# Fitting a minibinder to ASA_0550

An arginine on a β-strand, with valines and a loop proline nearby, distinguishes this site on the UPF0213 protein ASA_0550 from Aeromonas salmonicida.

Target: MRKSTMDAEPTSSPPAGQWSIYLVRTAAGLLYTGISTDPIRRLRQHQSGKGSRALRGKGPLVLVWQQTVGNKGAALRLEYRLKQQSKAFKERLVQEPDRWADWSQPWLTVVTPPLEAPQKRPLQAVAKEGSDNREG

Starting 74-residue minibinder: QEEEDERLFDEKLEEVNRNQDNEKYANQIMLIYARWRRLYRKRRKSGEDREEMRRLVAEFKELFAEKMRALRAQ

The two are predicted to dock like this:
């Protein structure tokens, strides 16, 4: 099933599942920001060298932090913003759990009027994982 | 033996990541492994390097044993 457009991106199949944003610590102590529907499975790919090229050869890796954030759009916005933060800021997120709630509010705001945003949906189900990382 | 030790590190690291245990404990495991792996990946390893690698494996095993004892003493 390929769209007739250029054949470059035949299918985008983001499940309507739950996306998480996460931080991985590398052997050198650096922090890598990623998103996935299954951070544990994604980390396994990174550990084996089959994930992000940025993490190749950087193991061992530890998932030191993650947050469920909802749909992929939200995850992409949060990933973009978090990647712009200093290492020191990311280290504080790992050590101070309350900081995420304070920092992420502007990026979690939906386009709906703020009067009844945000929606409080219990996101208990873990979204299925695939090879659904960002286009690298 | 070093390959077997690497496997042990990988298995435990995956376990702590999967369980999302105390991040401090996961960090301790990772730091020991990171030091071990840095030596493992050196282009030229001395006998001193290999001896340190063995010490790191022992430290890793002791950390795990201590954690398990603390949990069972609950």
């Amino acid at each position: 099933m390929r769209k007739s457009t250029m054949d470059a991106e035949p299918t985008s199949s983001p499940p309507a599942g739950q996306w998480s944003i996460y931080l991985v610590r590398t052997a050198a102590g650096l922090l890598y920001t990623g998103i996935s529907t299954d951070p544990i499975r994604r980390l396994r790919q990174h550990q084996s060298g089959k994930g992000s090229r940025a993490l190749r050869g950087k193991g061992p890796l530890v998932l030191v932090w993650q947050q469920t954030v909802g749909n992929k759009g939200a995850a992409l916005r949060l990933e973009y913003r978090l990647k712009q933060q200093s290492k020191a800021f990311k280290e504080r997120l790992v050590q101070e759990p309350d900081r995420w709630a304070d920092w992420s509010q502007p990026w979690l705001t939906v386009v709906t009027p703020p009067l009844e945003a945000p929606q409080k949906r219990p996101l208990q189900a873990v979204a299925k994982e695939g090879s659904d990382n960002r286009e690298g | 033996q070093e390959e077997e030790d690497e496997r042990l590190f990988d298995e435990k690291l995956e376990e702590v990541n999967r369980n999302q245990d105390n991040e401090k404990y996961a960090n301790q495991i990772m730091l020991i492994y990171a030091r071990w792996r840095r030596l493992y990946r050196k282009r030229r390893k001395s006998g001193e390097d290999r001896e340190e690698m063995r010490r790191l494996v022992a430290e890793f095993k002791e950390l795990f044993a201590e954690k398990m004892r603390a949990l069972r003493a609950q």

All structures and effects on binding here were computational predictions, not measurements.

Initially, the binder's first helix met target L43, R44 and L63, while its second lay across target R25, A27, P60 and V62. Each design was made from the best so far, the parent sequence.

## 1. E23Q/N27Y/R37M

Predicted binding after E23Q/N27Y/R37M was far worse than that of the parent sequence. In helix 2, N27 had hydrogen-bonded to target R25 and R37 had rested on target P60. Losing either might have mattered, but the variant could not be placed reliably.

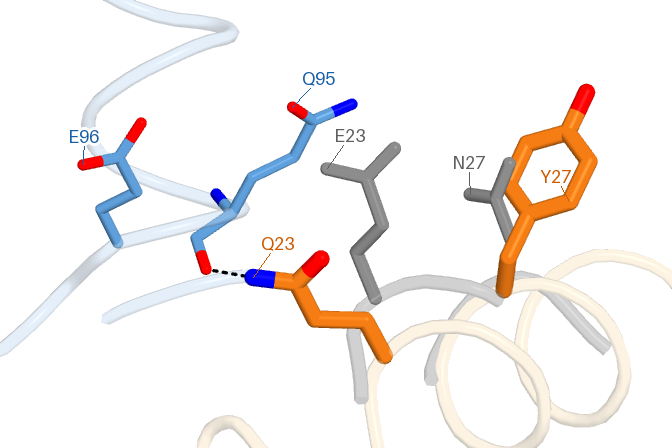
E23Q/N27Y near target Q95 and E96, with the old binder overlaid on the new pose, old side chains gray, new ones orange and target residues blue. In every panel, a dashed line is a polar contact in that particular model; the discussion ignores those that don't recur across predictions.

## 2. R18S/M30K

R18S/M30K seemed strongly unfavorable to modelled binding, and no convincing complex emerged. Removing R18 should have eased repulsion from target R44, so I suspected the lysine, which put a charge where M30 had met target R25, A27 and V62.

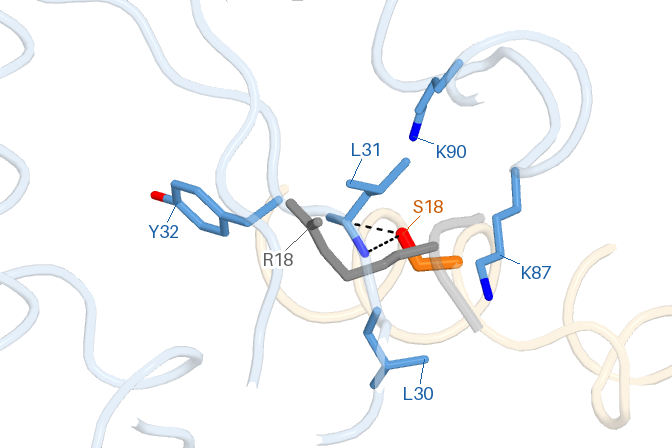
R18S near target L30, Y32 and K87, with the old binder overlaid.

## 3. L8F/M30A

With L8F/M30A, the binder was predicted to bind far more avidly, and this became the parent sequence. Position 8 made no lasting contact either way, while A30 still met target R25 and V62. The binder shifted: N27 gained target V64 and V94, and L31 reached R25, although E14 lost its salt bridge to target R44 and R37 left P60. Alanine plausibly allowed this reseating, but it was not tested alone.

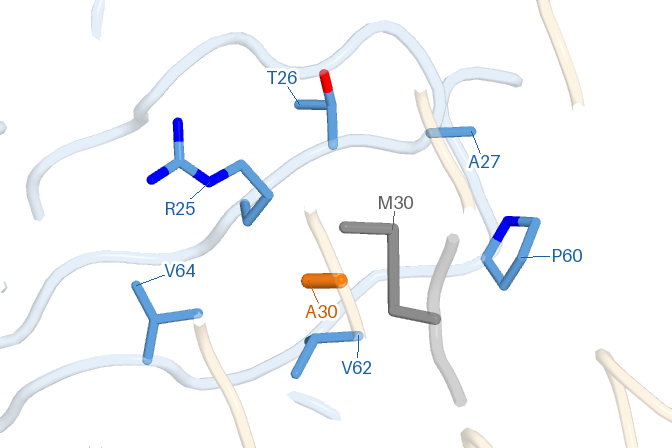
M30A among target R25, A27 and V62.

## 4. L13I/N17W/A34S

Benchmarked against the parent sequence, L13I/N17W/A34S ranked far lower for predicted binding and had no dependable placement. In helix 1, N17 had touched target L43 and hydrogen-bonded to the backbone of L61 and L63. A bulky indole probably could not reproduce that amide's geometry.

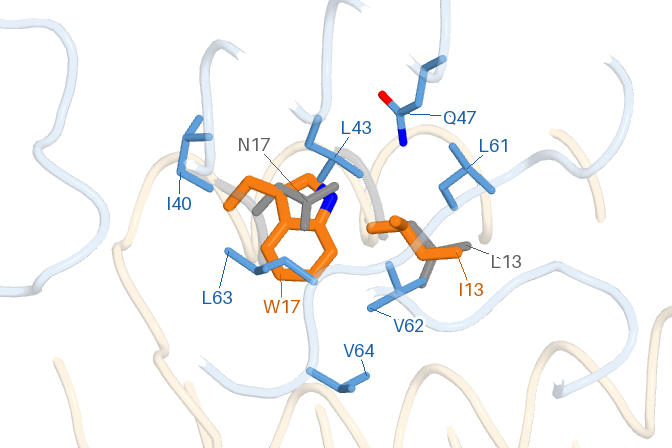
N17W/L13I near target L43, L61 and L63, with the old binder overlaid.

## 5. E23L/R37N

The E23L/R37N variant's computed hold was neither firmer nor looser than the parent sequence's. Unlike the glutamate, L23 lay along the target strand from L63 to Q66, while position 37 exchanged packing against target A27 for a hydrogen bond to its backbone. The added contacts brought no evident benefit.

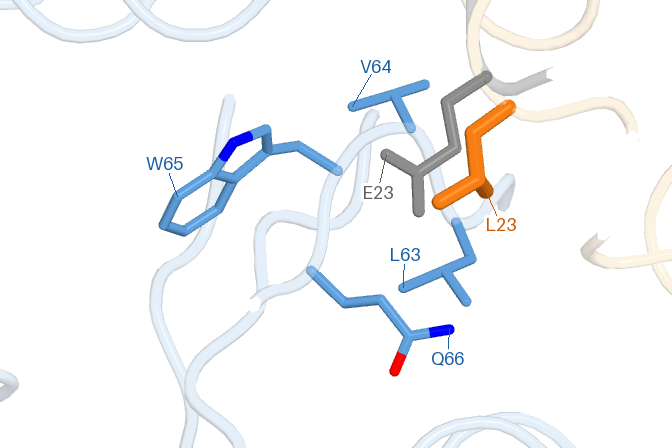
E23L beside target L63 through Q66.

## 6. L13W/A30M/A34W

With L13W/A30M/A34W included, the binder was expected to underperform the parent sequence badly. All three side chains grew, at positions facing target P60, V62, R25 and the A27–G29 loop. Crowding was plausible, though the pose was too uncertain to tell.

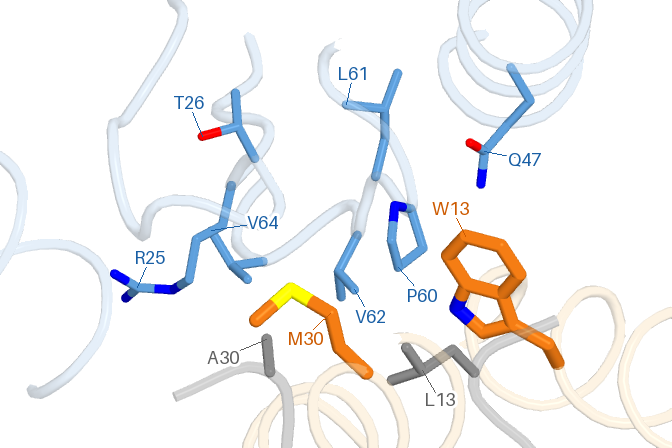
L13W/A30M near target R25, P60 and V62.

## 7. A30L/A34Y

Modelled binding after A30L/A34Y was far worse, with no trustworthy pose. These alanines sat a turn apart on helix 2, facing target R25 and the following loop, and enlarging both may have prevented close approach.

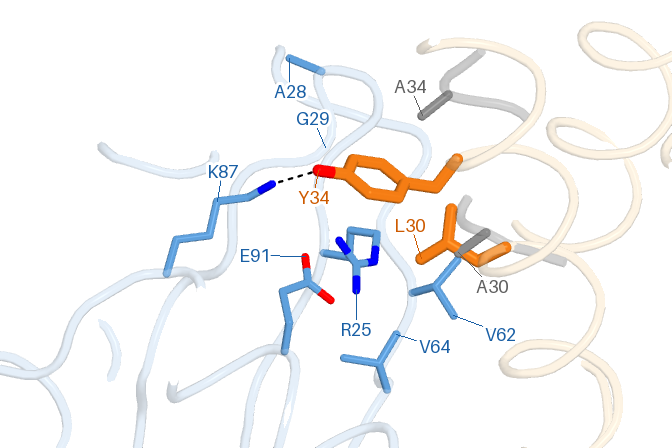
A30L/A34Y near target R25, A28 and G29.

## 8. E23Y/E66R

Placed in the parent sequence, E23Y/E66R seemed inconsequential for predicted binding. Y23 newly covered target L63 through Q66 and hydrogen-bonded to Q66, while binder N17 traded target L43 for a hydrogen bond to Q47. Binder position 66, in helix 3, remained outside the interface.

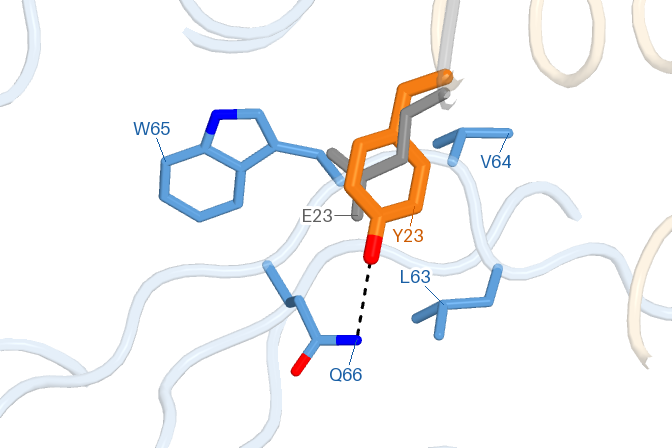
E23Y beside target L63 through Q66.

## 9. L13F/E23Y/L31A

With L13F/E23Y/L31A, the binder was expected to bind far less avidly, and its position was unresolved. Y23 had just been tolerated, so suspicion fell on the larger F13 or on trimming L31, which had leaned against target R25.

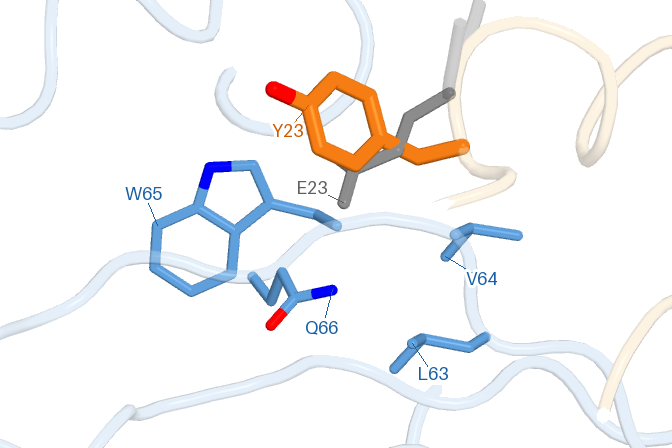
E23Y with target L63, V64, W65 and Q66.

## 10. N17V/A34V

Against the parent sequence, N17V/A34V ranked lower for computed binding. V17 touched target L43 and V62, but its side chain could not hydrogen-bond to the backbone. V34 pressed against target A28 and G29, and binder A30 lost target R25. Either substitution could have been responsible.

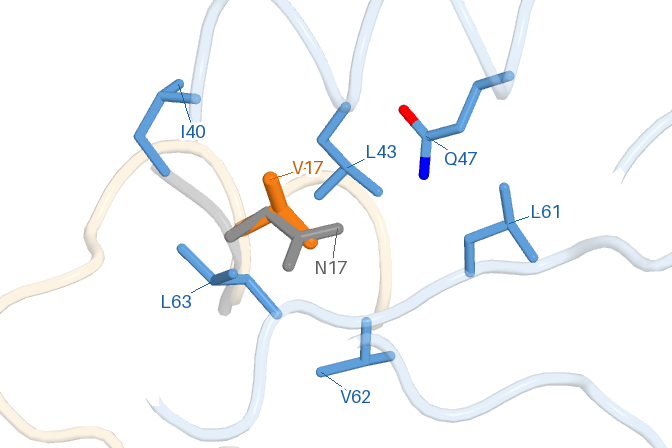
N17V among target L43, L61, V62 and L63.

## 11. L13F/A30W

Judged against the parent sequence, the L13F/A30W variant's predicted hold was about unchanged. F13 kept target P60 and V62. W30 reached target R25 and G29 and hydrogen-bonded to the T26 backbone, perhaps offsetting packing lost by binder Q20, N27 and L31. Size alone therefore did not govern position 30.

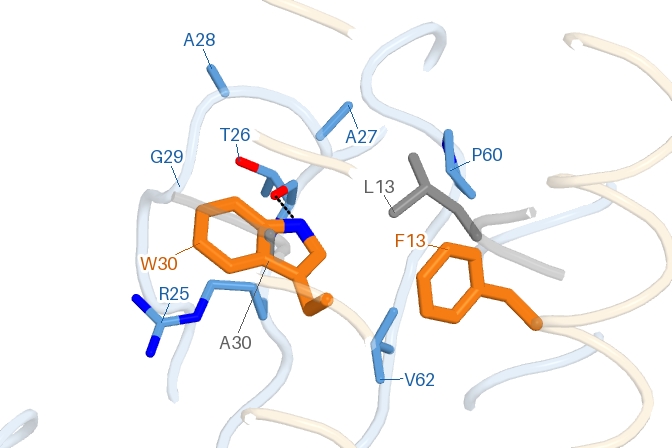
A30W/L13F near target R25, T26, G29 and P60.

## 12. N17I/Q20Y

Carrying N17I/Q20Y, the binder was predicted to underperform the parent sequence. Y20, in the binder's loop, added target V64 and Q66 to its contacts with I40 and L63. I17 kept target L43 but gave up the backbone hydrogen bonds, possibly outweighing that gain.

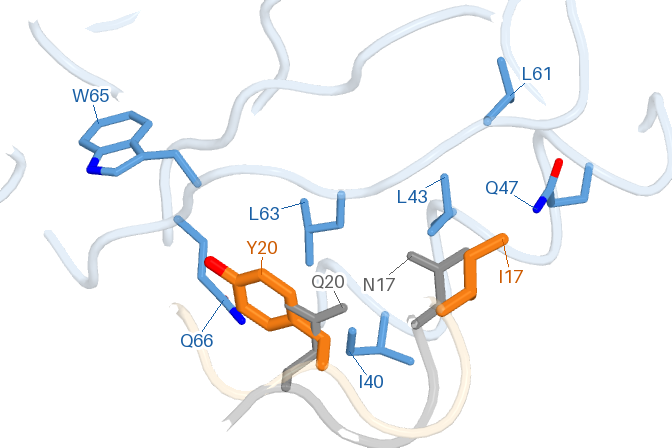
N17I/Q20Y near target I40, L43, L63 and Q66.

## 13. E23L/Q28R/R37N

Predicted binding after E23L/Q28R/R37N was slightly better, and all three were carried forward. L23 gained target L63, V64 and W65, while N37 only grazed target A27. Q28R alone distinguished this from design 5, yet neither residue there engaged the target, so contacts did not explain the edge.

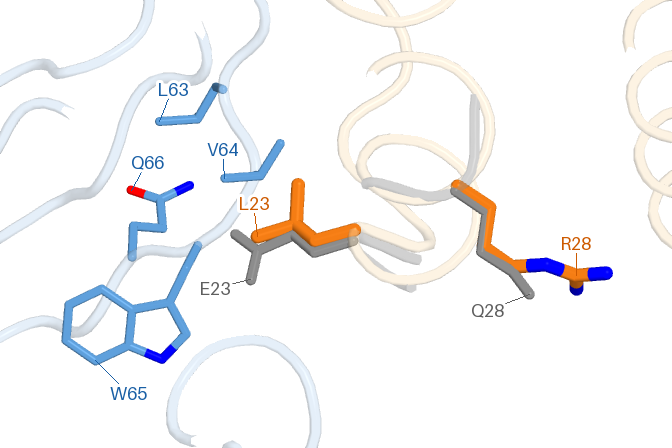
E23L/Q28R with target L63 through Q66.

## 14. L23I/A34M

L23I/A34M appeared highly unfavorable to computed binding. I23 exchanged target L63 for P97, M34 lay against the target loop that alanine had merely brushed, and binder Q20 and Y33 lost target I40 and A27, respectively. Branching at 23 or bulk at 34 may have unsettled the fit.

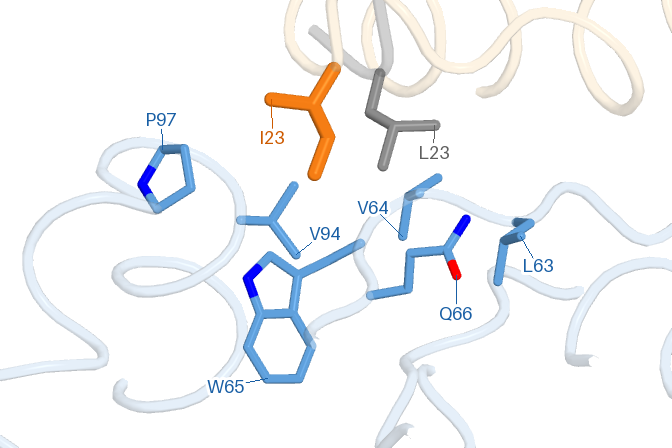
L23I near target V64, W65 and P97.

## 15. F9M/D10V

With F9M/D10V, the modelled binder bound more avidly and became the parent sequence. In helix 1, position 9 stayed off the interface, while V10 settled against target P60, which aspartate had scarcely reached. A nonpolar partner should suit the proline ring, though M9 may also have contributed.

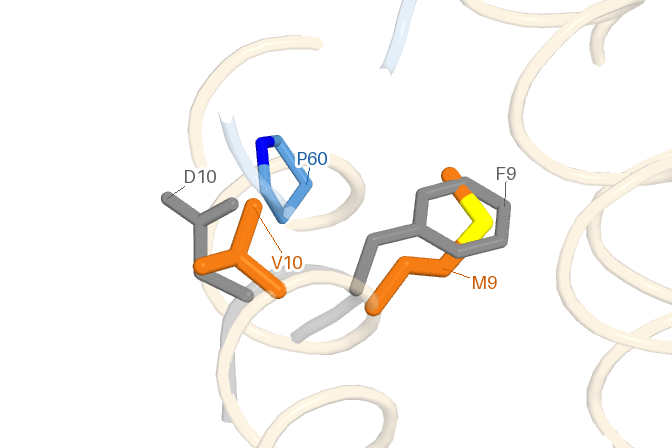
D10V/F9M near target P60, with the old binder overlaid.

## 16. L13I/L31E

Benchmarked against the parent sequence, L13I/L31E ranked about equally for predicted binding. I13 retained target P60 and V62. E31 still lay against target R25 and added a salt bridge to it, perhaps cancelled by repulsion from target E91.

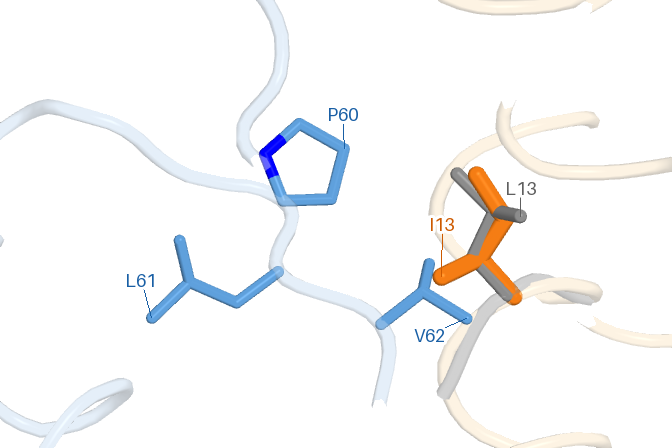
L13I beside target P60, L61 and V62.

## 17. N17M/Q20M

The N17M/Q20M variant's modelled hold was about as firm as the parent sequence's. M20 kept target I40 but lost L63. M17 replaced the backbone hydrogen bonds with packing across target L43, V62 and L63, suggesting that a flexible, unbranched chain could compensate for them.

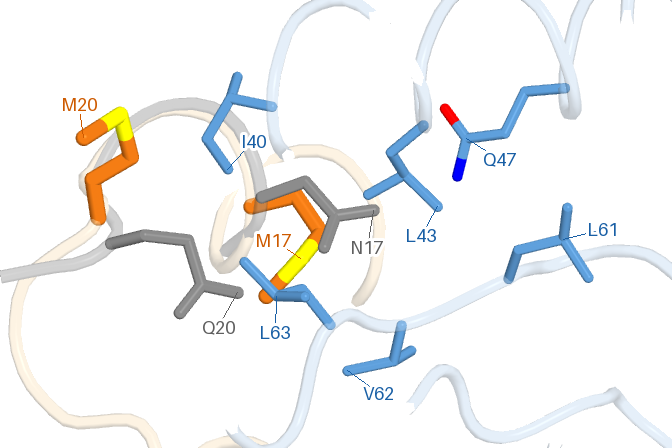
N17M/Q20M near target I40, L43, V62 and L63.

## 18. K12R/Q20P/E48A

With K12R/Q20P/E48A included, the binder was expected to track the parent sequence closely. Positions 12 and 48 made no persistent contact before or after. P20 kept target I40 but not L63, and binder L23 lost target V64, apparently at little cost.

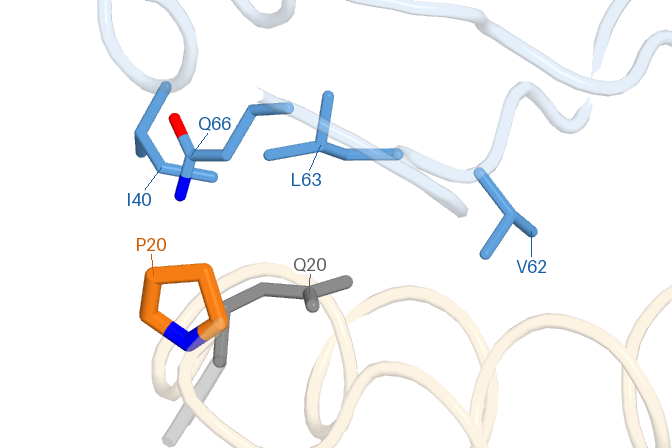
Q20P near target I40 and L63.

## What the target wants

Design 15 was the best overall, with predicted binding far better than the start and a confidently modelled interface. It carried L8F/F9M/D10V/E23L/Q28R/M30A/R37N.

Final sequence: QEEEDERFMVEKLEEVNRNQDNLKYANRIALIYARWNRLYRKRRKSGEDREEMRRLVAEFKELFAEKMRALRAQ

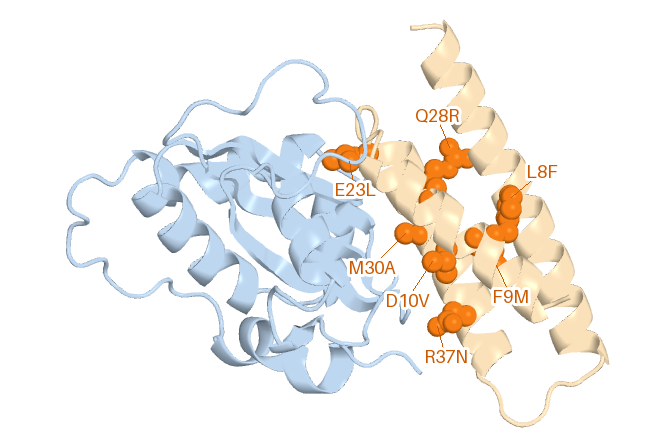
The final complex, with the target pale blue, the binder pale orange and substituted side chains as orange spheres.

On the binder's first helix, the predictions favored nonpolar side chains at 10 and 13, covering target P60 and V62. Asparagine at 17 suited the backbone of target L61 and L63, with methionine a tolerated alternative. Loop position 20 accepted glutamine, methionine or proline against target I40.

On the second helix, they favored leucine at 23 over target V64 and W65, though extra packing there was not enough by itself. Target R25 was best surrounded by a hydrogen-bonding N27, a compact A30 (tryptophan also fitted) and a residue at 31 long enough to reach it, while binder Y33 spanned target A27 and P60.

The predictions argued against tryptophan or β-branched residues at 17, and against replacing A34, which happened only in losing designs. Because substitutions always came in groups, these preferences remain inferences.